The target is the catalase immune-responsive domain-containing protein of Dielma fastidiosa, possibly a single domain of it: MSEEKRRILIDNTARNIEPVTKNIKYRHAAHCYLADQEYGMRFSEAANLDFEKVKTLAQLTNNELNQATMNPDM

The starting binder is a nanobody of 113 residues: QVQLQESGGGLVQAGGSLRLSCAASGNTFATNEMGWYRQAPGKEREFVAAISRGGSTKYADSVKGRFTISRDNAKNTVYLQMNSLKPEDTAVYYCASINYDYWGQGTQVTVSS

Here is the predicted structure of the unmutated complex.
């Protein structure tokens, strides 16, 4: 994805979720970070989130996802 | 909304222990993911430890094996047990609601050699 397209996507997504609660913004940013760390960082900046908290939430979410993936067939 | 109040900081000798507490009051929906961060003079705030309501935890590499985060959901309180303290652990420690903008005011931990 080009830098221009990434910037446009970040700005549009941040604008579209602005009226939602901080919880939803932080959770979205954490998922973005898990997909691409730079994208997660730039989304956090655009949405006025604390990036250190976004990284922490991403790590907690990733642990829960990995546990769910290991257990779904049991 | 949510107020976070840290306690338990102080002056301790290297190799010693402290237990920090963070009491949350108000609307408890914001306490699902809680954590501790710290900031030493002239440095950026850094992650220390985090815990989910379900008990999943994460630690910074610099504190693994020495610090333990835990929680008492009935009291809406999060704890940080700090063992084998080192001078480089000296900082203001902040309790935080990770998925919201809530921060405590901080508690000073000073570890002397």

Residues are numbered sequentially along each chain, without an antibody numbering scheme. The site is mostly helical and joins two stretches of the target, one including Lys22, Asn23, Tyr26 and Arg27, the other running from Asp50 to Gln67. The binder's CDR3 lies against the first stretch and against target Lys53, Thr56 and Leu57. Its CDR2 faces target Gln59 and Leu60, CDR1 reaches target Arg27, and framework residues Tyr37, Phe47 and Trp103 meet target Thr56 and Lys53.

Every structure here, and every verdict on binding, is computed rather than measured. Each round mutates the baseline, meaning the best binder so far.

In round 1, is S52M+D101N tolerated without loss of predicted affinity? Ser52 in CDR2 grazes target Leu60 and Glu64. Asp101 in CDR3 lies against target Lys22, forms a salt bridge with it and hydrogen-bonds to target Tyr26.

Result: No, predicted affinity is lost, and the variant cannot be placed reliably. Neutral asparagine cannot make the salt bridge, and methionine may crowd position 52, but the two effects cannot be separated.

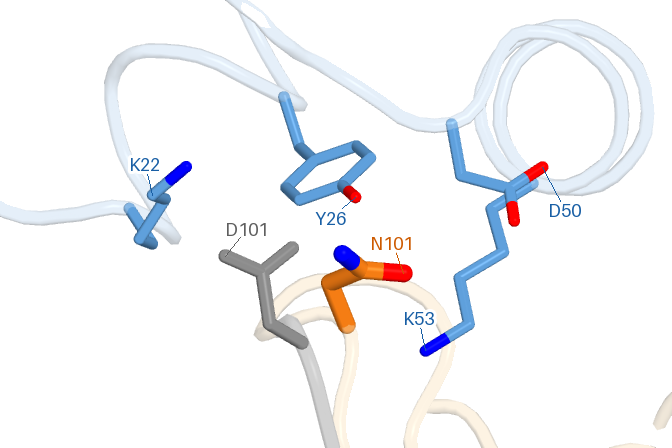
D101N overlaid on the earlier pose near target Lys22 and Tyr26, with the old side chain gray, the new one orange and target residues blue. In every panel, a dashed line is a polar contact in that particular model; the text counts only contacts that most of the models share.

In round 2, is K58R expected to bind worse? Lys58 in CDR2 rests against target Gln59.

Result: Yes, far worse, with no dependable binding mode. Arginine keeps the positive charge and adds a broader tip, which may be hard to accommodate here.

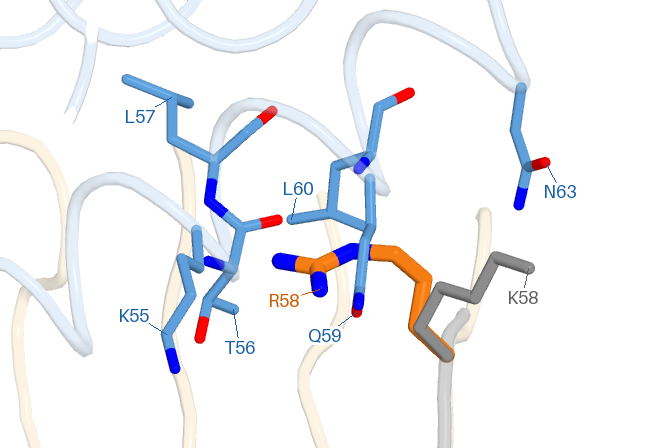
K58R overlaid on the earlier pose, with target Thr56, Gln59 and Leu60.

In round 3, what verdict describes the predicted effect of A96P on binding? Ala96, at the base of CDR3, only brushes target Lys53.

Result: Decline. It is large, and the pose becomes uncertain. Proline restricts the backbone and removes an amide hydrogen, so it may distort the loop that grips target Lys53.

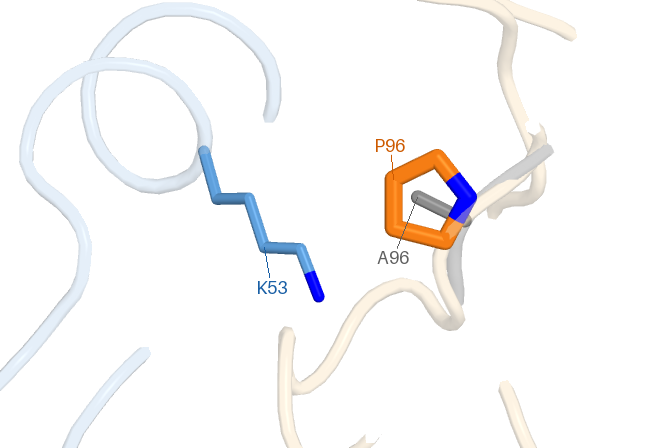
A96P overlaid on the earlier pose, with target Lys53.

In round 4, can the binder take S56L without losing predicted affinity? Ser56 in CDR2 lightly touches target Leu60, Asn63 and Glu64.

Result: Yes, predicted affinity is about unchanged. Leucine settles against target Glu64, so there seems to be room for a larger side chain, though filling it earns little. The baseline keeps serine.

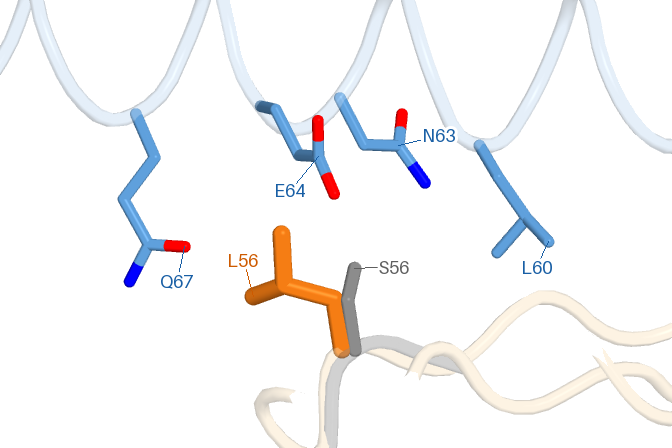
S56L beside target Leu60, Asn63 and Glu64.

In round 5, is I51V predicted to weaken binding? Ile51 in CDR2 has only marginal contact with target Leu60.

Result: Yes, predicted binding is worse, and no convincing complex emerges. So faint a contact does not explain the loss. Isoleucine may instead support CDR2 from within the nanobody.

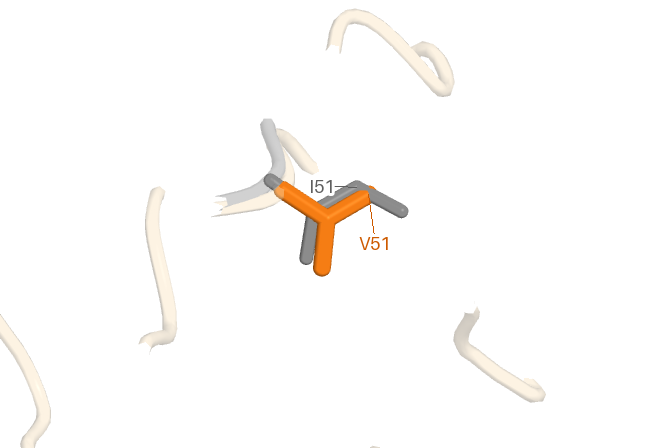
I51V overlaid on the earlier pose, with no target residue close enough to draw.

In round 6, how does A50N affect predicted binding? Ala50 in CDR2 sits against target Leu60.

Result: Decline. The drop is steep, and the binder has no reliable placement. A larger, polar amide probably fits poorly where a methyl group meets a hydrophobic leucine.

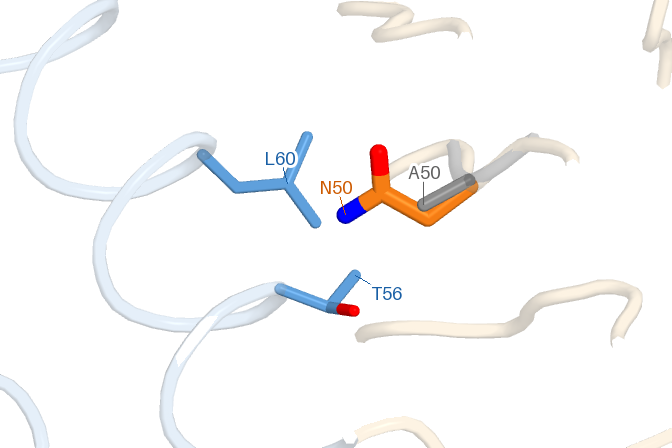
A50N overlaid on the earlier pose, with target Thr56 and Leu60.

In round 7, does predicted affinity hold up under Y100K? Tyr100 in CDR3 leans on target Asn23, and its backbone hydrogen-bonds to target Lys53.

Result: No, much predicted affinity is lost, and the docking is uncertain. Losing the aromatic ring may matter, as may adding a positive charge near target Lys22 and Lys53.

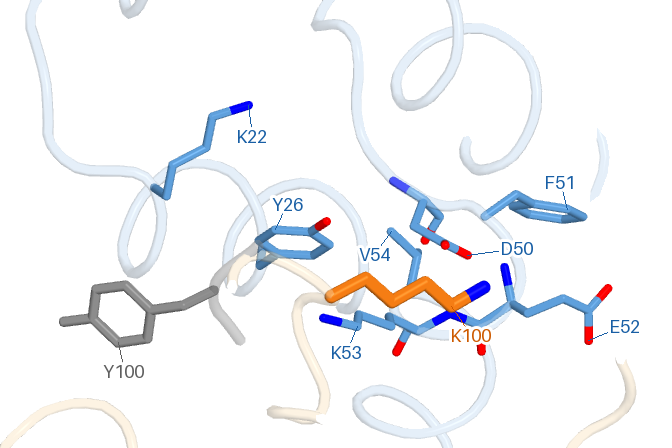
Y100K overlaid on the earlier pose, with target Lys22, Tyr26 and Lys53.

In round 8, should S52K be expected to bind worse? Ser52 just reaches target Leu60 and Glu64.

Result: Yes, far worse, without a trustworthy pose. Lysine could in principle pair with target Glu64, but this and the earlier methionine variant suggest that long side chains do not fit here.

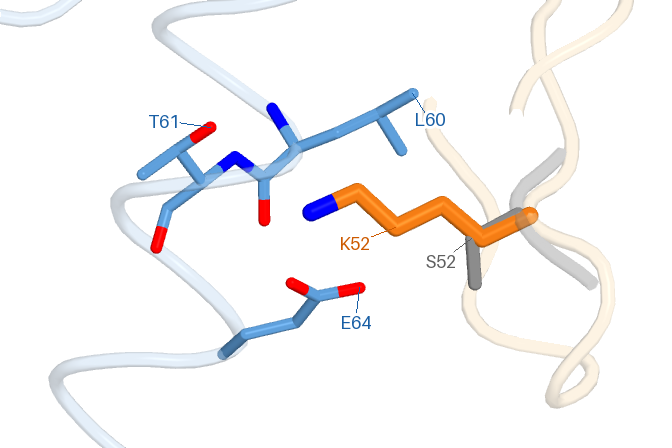
S52K overlaid on the earlier pose, with target Leu60 and Glu64.

In round 9, which word sums up the predicted consequence of K58A? Lys58 lies along target Gln59.

Result: Improvement. The gain is large, and K58A enters the baseline. Alanine touches target Gln59 and Leu60, while binder Asn99 loses a backbone-to-backbone hydrogen bond with target Asn23. Given the arginine result, removing a long, positive side chain probably lets CDR2 sit more comfortably on the helix.

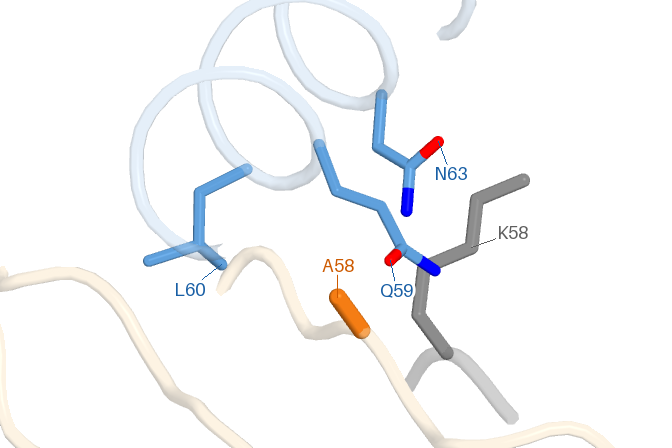
K58A beside target Gln59, Leu60 and Asn63.

In round 10, is Y102Q tolerated with no predicted cost in affinity? Tyr102 in CDR3 hydrogen-bonds through its backbone to target Lys53.

Result: No, predicted affinity falls. Glutamine keeps that bond, and binder Asn99 gains contact with target Asn23 and Leu57, so the contacts do not explain the decline. The ring may help hold the loop's shape.

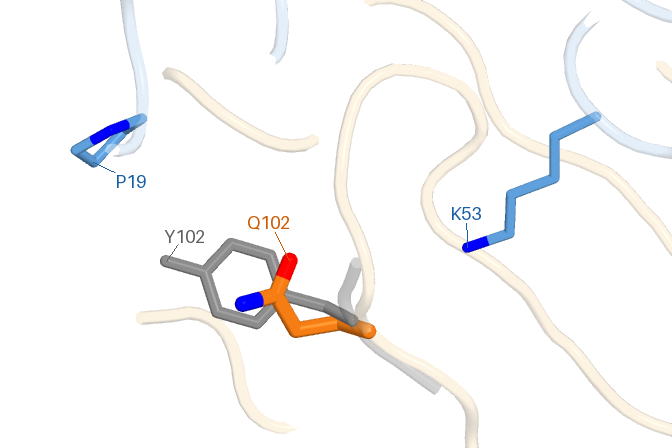
Y102Q with target Pro19 and Lys53.

In round 11, is N99G going to bind worse in the prediction? Asn99 in CDR3 hydrogen-bonds to target Asn23.

Result: No, predicted binding is better, and N99G joins K58A in the baseline. Glycine bonds to target Asn23 through its backbone. Its flexibility and lack of a side chain may let the loop nestle against the target.

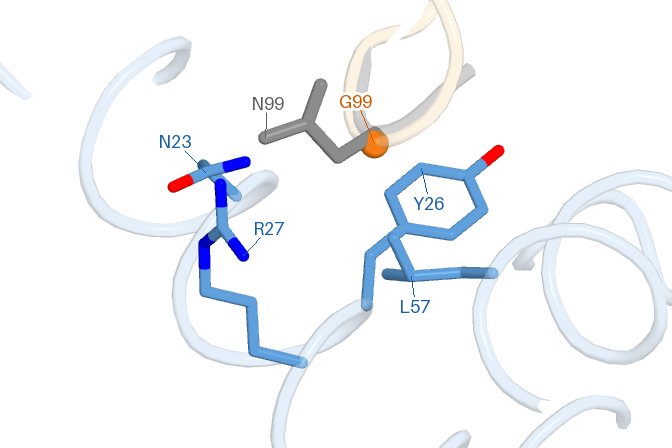
N99G among target Asn23, Tyr26, Arg27 and Leu57.

In round 12, what is the forecast for the effect of F29S on binding? Phe29 in CDR1 has no lasting contact with the target.

Result: None. Serine also stays clear of the target, which probably explains why the prediction hardly moves. The baseline keeps phenylalanine.

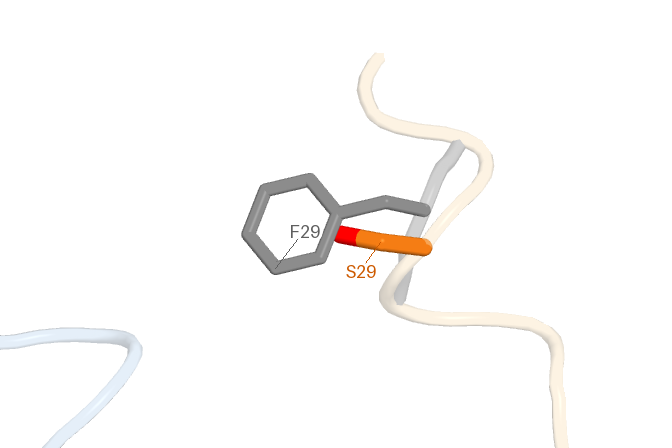
F29S, with no target residue close enough to draw.

In round 13, does the binder accept G55R+S56V without a drop in predicted affinity? In CDR2, Gly55 makes no persistent target contact, and Ser56 now rests on target Glu64.

Result: Yes, predicted affinity even improves, and both mutations are carried forward. Valine lies against target Asn63 and Glu64, arginine makes no persistent contact, and binder Ser52 loses a hydrogen bond to target Glu64. Compact valine may suit the helix surface, or arginine may help indirectly, but neither is tested alone.

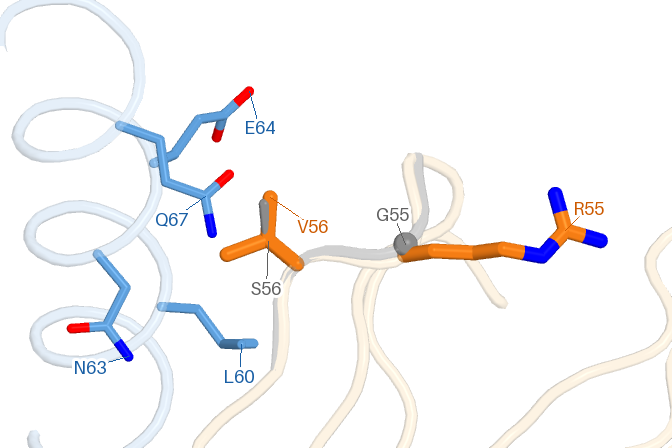
G55R+S56V with target Leu60, Asn63, Glu64 and Gln67.

In round 14, is A50I expected to bind less well? Ala50 still meets target Leu60.

Result: Yes, far less well. Isoleucine touches target Thr56 and Leu60, and binder Ser52 and Val56 gain contacts. However, binder Tyr37 parts from target Glu52, and binder Ile98 from target Thr56. Since polar asparagine and nonpolar isoleucine both do badly, size is the likely problem.

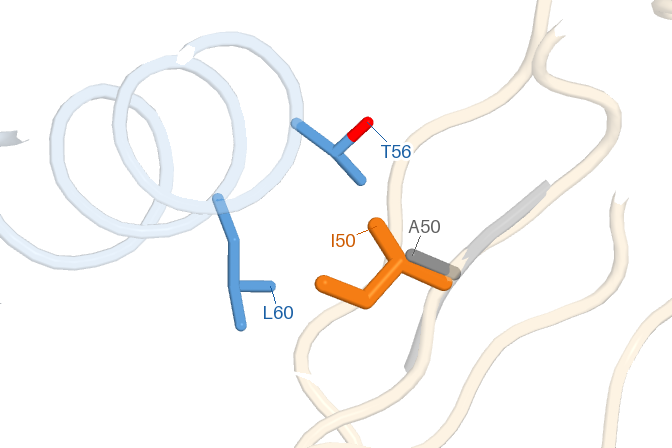
A50I beside target Thr56 and Leu60.

In round 15, what word captures the predicted effect of G99I? Gly99 makes a backbone hydrogen bond to target Asn23.

Result: Decline. It is large, even though isoleucine touches target Asn23, Tyr26, Arg27 and Leu57. Position 99 loses its hydrogen bond, as do binder Asp101 with target Tyr26 and binder Tyr102 with target Lys53. The added bulk seems to push CDR3 out of alignment.

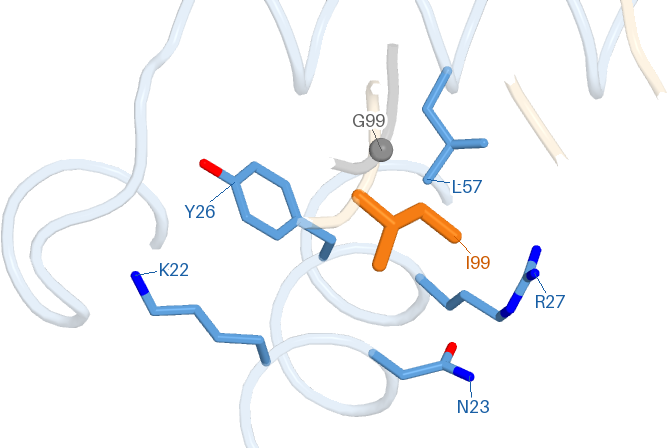
G99I among target Asn23, Tyr26, Arg27 and Leu57.

In round 16, is predicted affinity preserved with A58L? Ala58 now sits against target Gln59.

Result: Yes, predicted affinity is about the same, and the baseline keeps alanine. Leucine reaches target Thr56 and Gln59. Binder Ser52 regains its bond to target Glu64, but binder Glu33 nears that same negative charge and binder Ala50 leaves target Leu60. Moderate bulk appears acceptable, so charge or length is the likelier drawback of lysine and arginine.

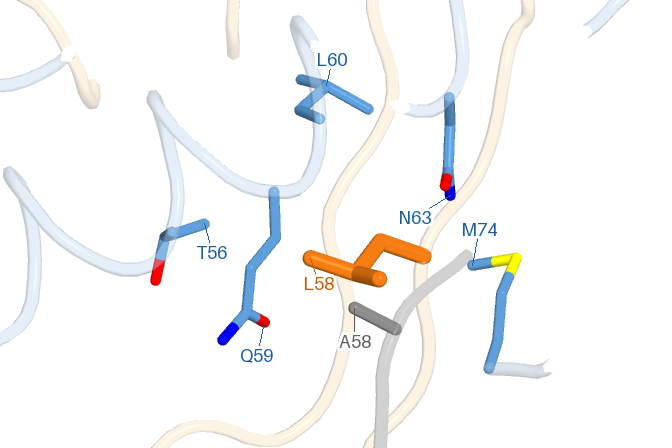
A58L beside target Thr56, Gln59 and Leu60.

In round 17, is V56S+G99L predicted to bind worse? Val56 contacts target Asn63 and Glu64, and the Gly99 backbone bonds to target Asn23.

Result: Yes, far worse. Serine touches target Glu64 and hydrogen-bonds to the backbone of target Leu60. Leucine meets target Tyr26 and Leu57, and binder Tyr100 gains a bond to target Asn23, but binder Ile98 loses target Leu57 and binder Asp101 packs less closely with target Lys22. Crowding at position 99 would echo G99I, although the two mutations are not separated.

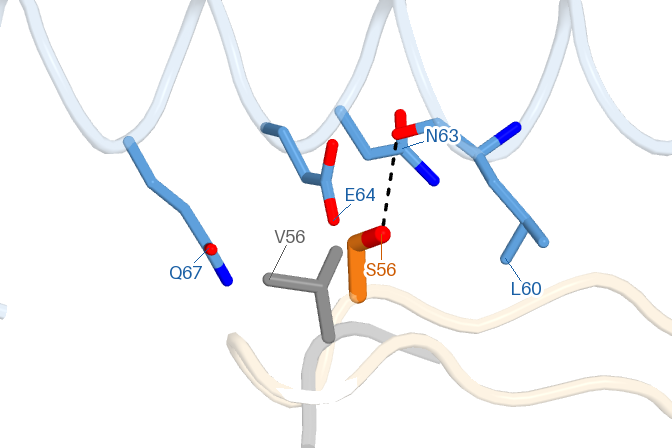
V56S beside target Leu60, Asn63 and Glu64.

In round 18, how does one word describe the predicted effect of E33M+T57A? Glu33 in CDR1 forms a salt bridge with target Arg27 and touches target Leu57 and Leu60. Thr57 in CDR2 bonds through its backbone to target Asn63.

Result: Decline. Methionine keeps both leucine contacts, alanine keeps the backbone bond, and binder Ser52 gains a bond to target Glu64. The missing salt bridge is the likeliest cause, though T57A may contribute.

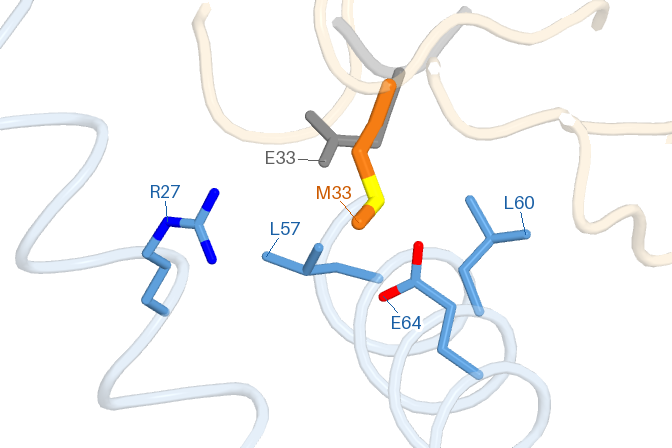
E33M with target Arg27, Leu57 and Leu60.

The best design carries G55R+S56V+K58A+N99G. It is predicted to bind far better than the start, with moderate confidence in its modelled interface: QVQLQESGGGLVQAGGSLRLSCAASGNTFATNEMGWYRQAPGKEREFVAAISRGRVTAYADSVKGRFTISRDNAKNTVYLQMNSLKPEDTAVYYCASIGYDYWGQGTQVTVSS

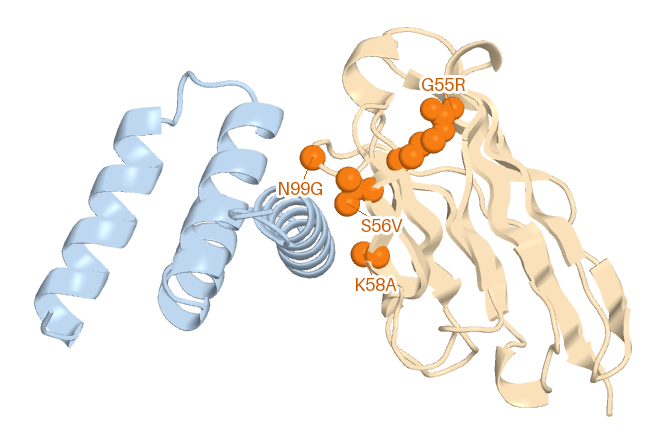
The final complex, with the target pale blue, the binder pale orange and the side chains that differ from the start as orange spheres.

What does this target want from a binder? The predictions favor a close-fitting CDR3, with glycine at 99 bonding to target Asn23, Ile98 against target Thr56 and Leu57, and tyrosines at 100 and 102. The backbones of binder residues 97, 100 and 102 hold target Lys53. Acidic Glu33 and Asp101 pair with target Arg27 and Lys22 and look worth keeping, though each is changed only alongside another mutation. Framework Tyr37, Phe47 and Trp103 complete the surface but are untested.

In CDR2, the predictions favor small residues at 50 and 52 near target Leu60, isoleucine at 51, and alanine or leucine at 58 against target Gln59. Valine at 56 is favored together with arginine at 55. They disfavor long positive side chains at 52, 58 and 100, proline at 96, and added bulk at 50 or 99, where extra contacts come at the expense of the surrounding fit.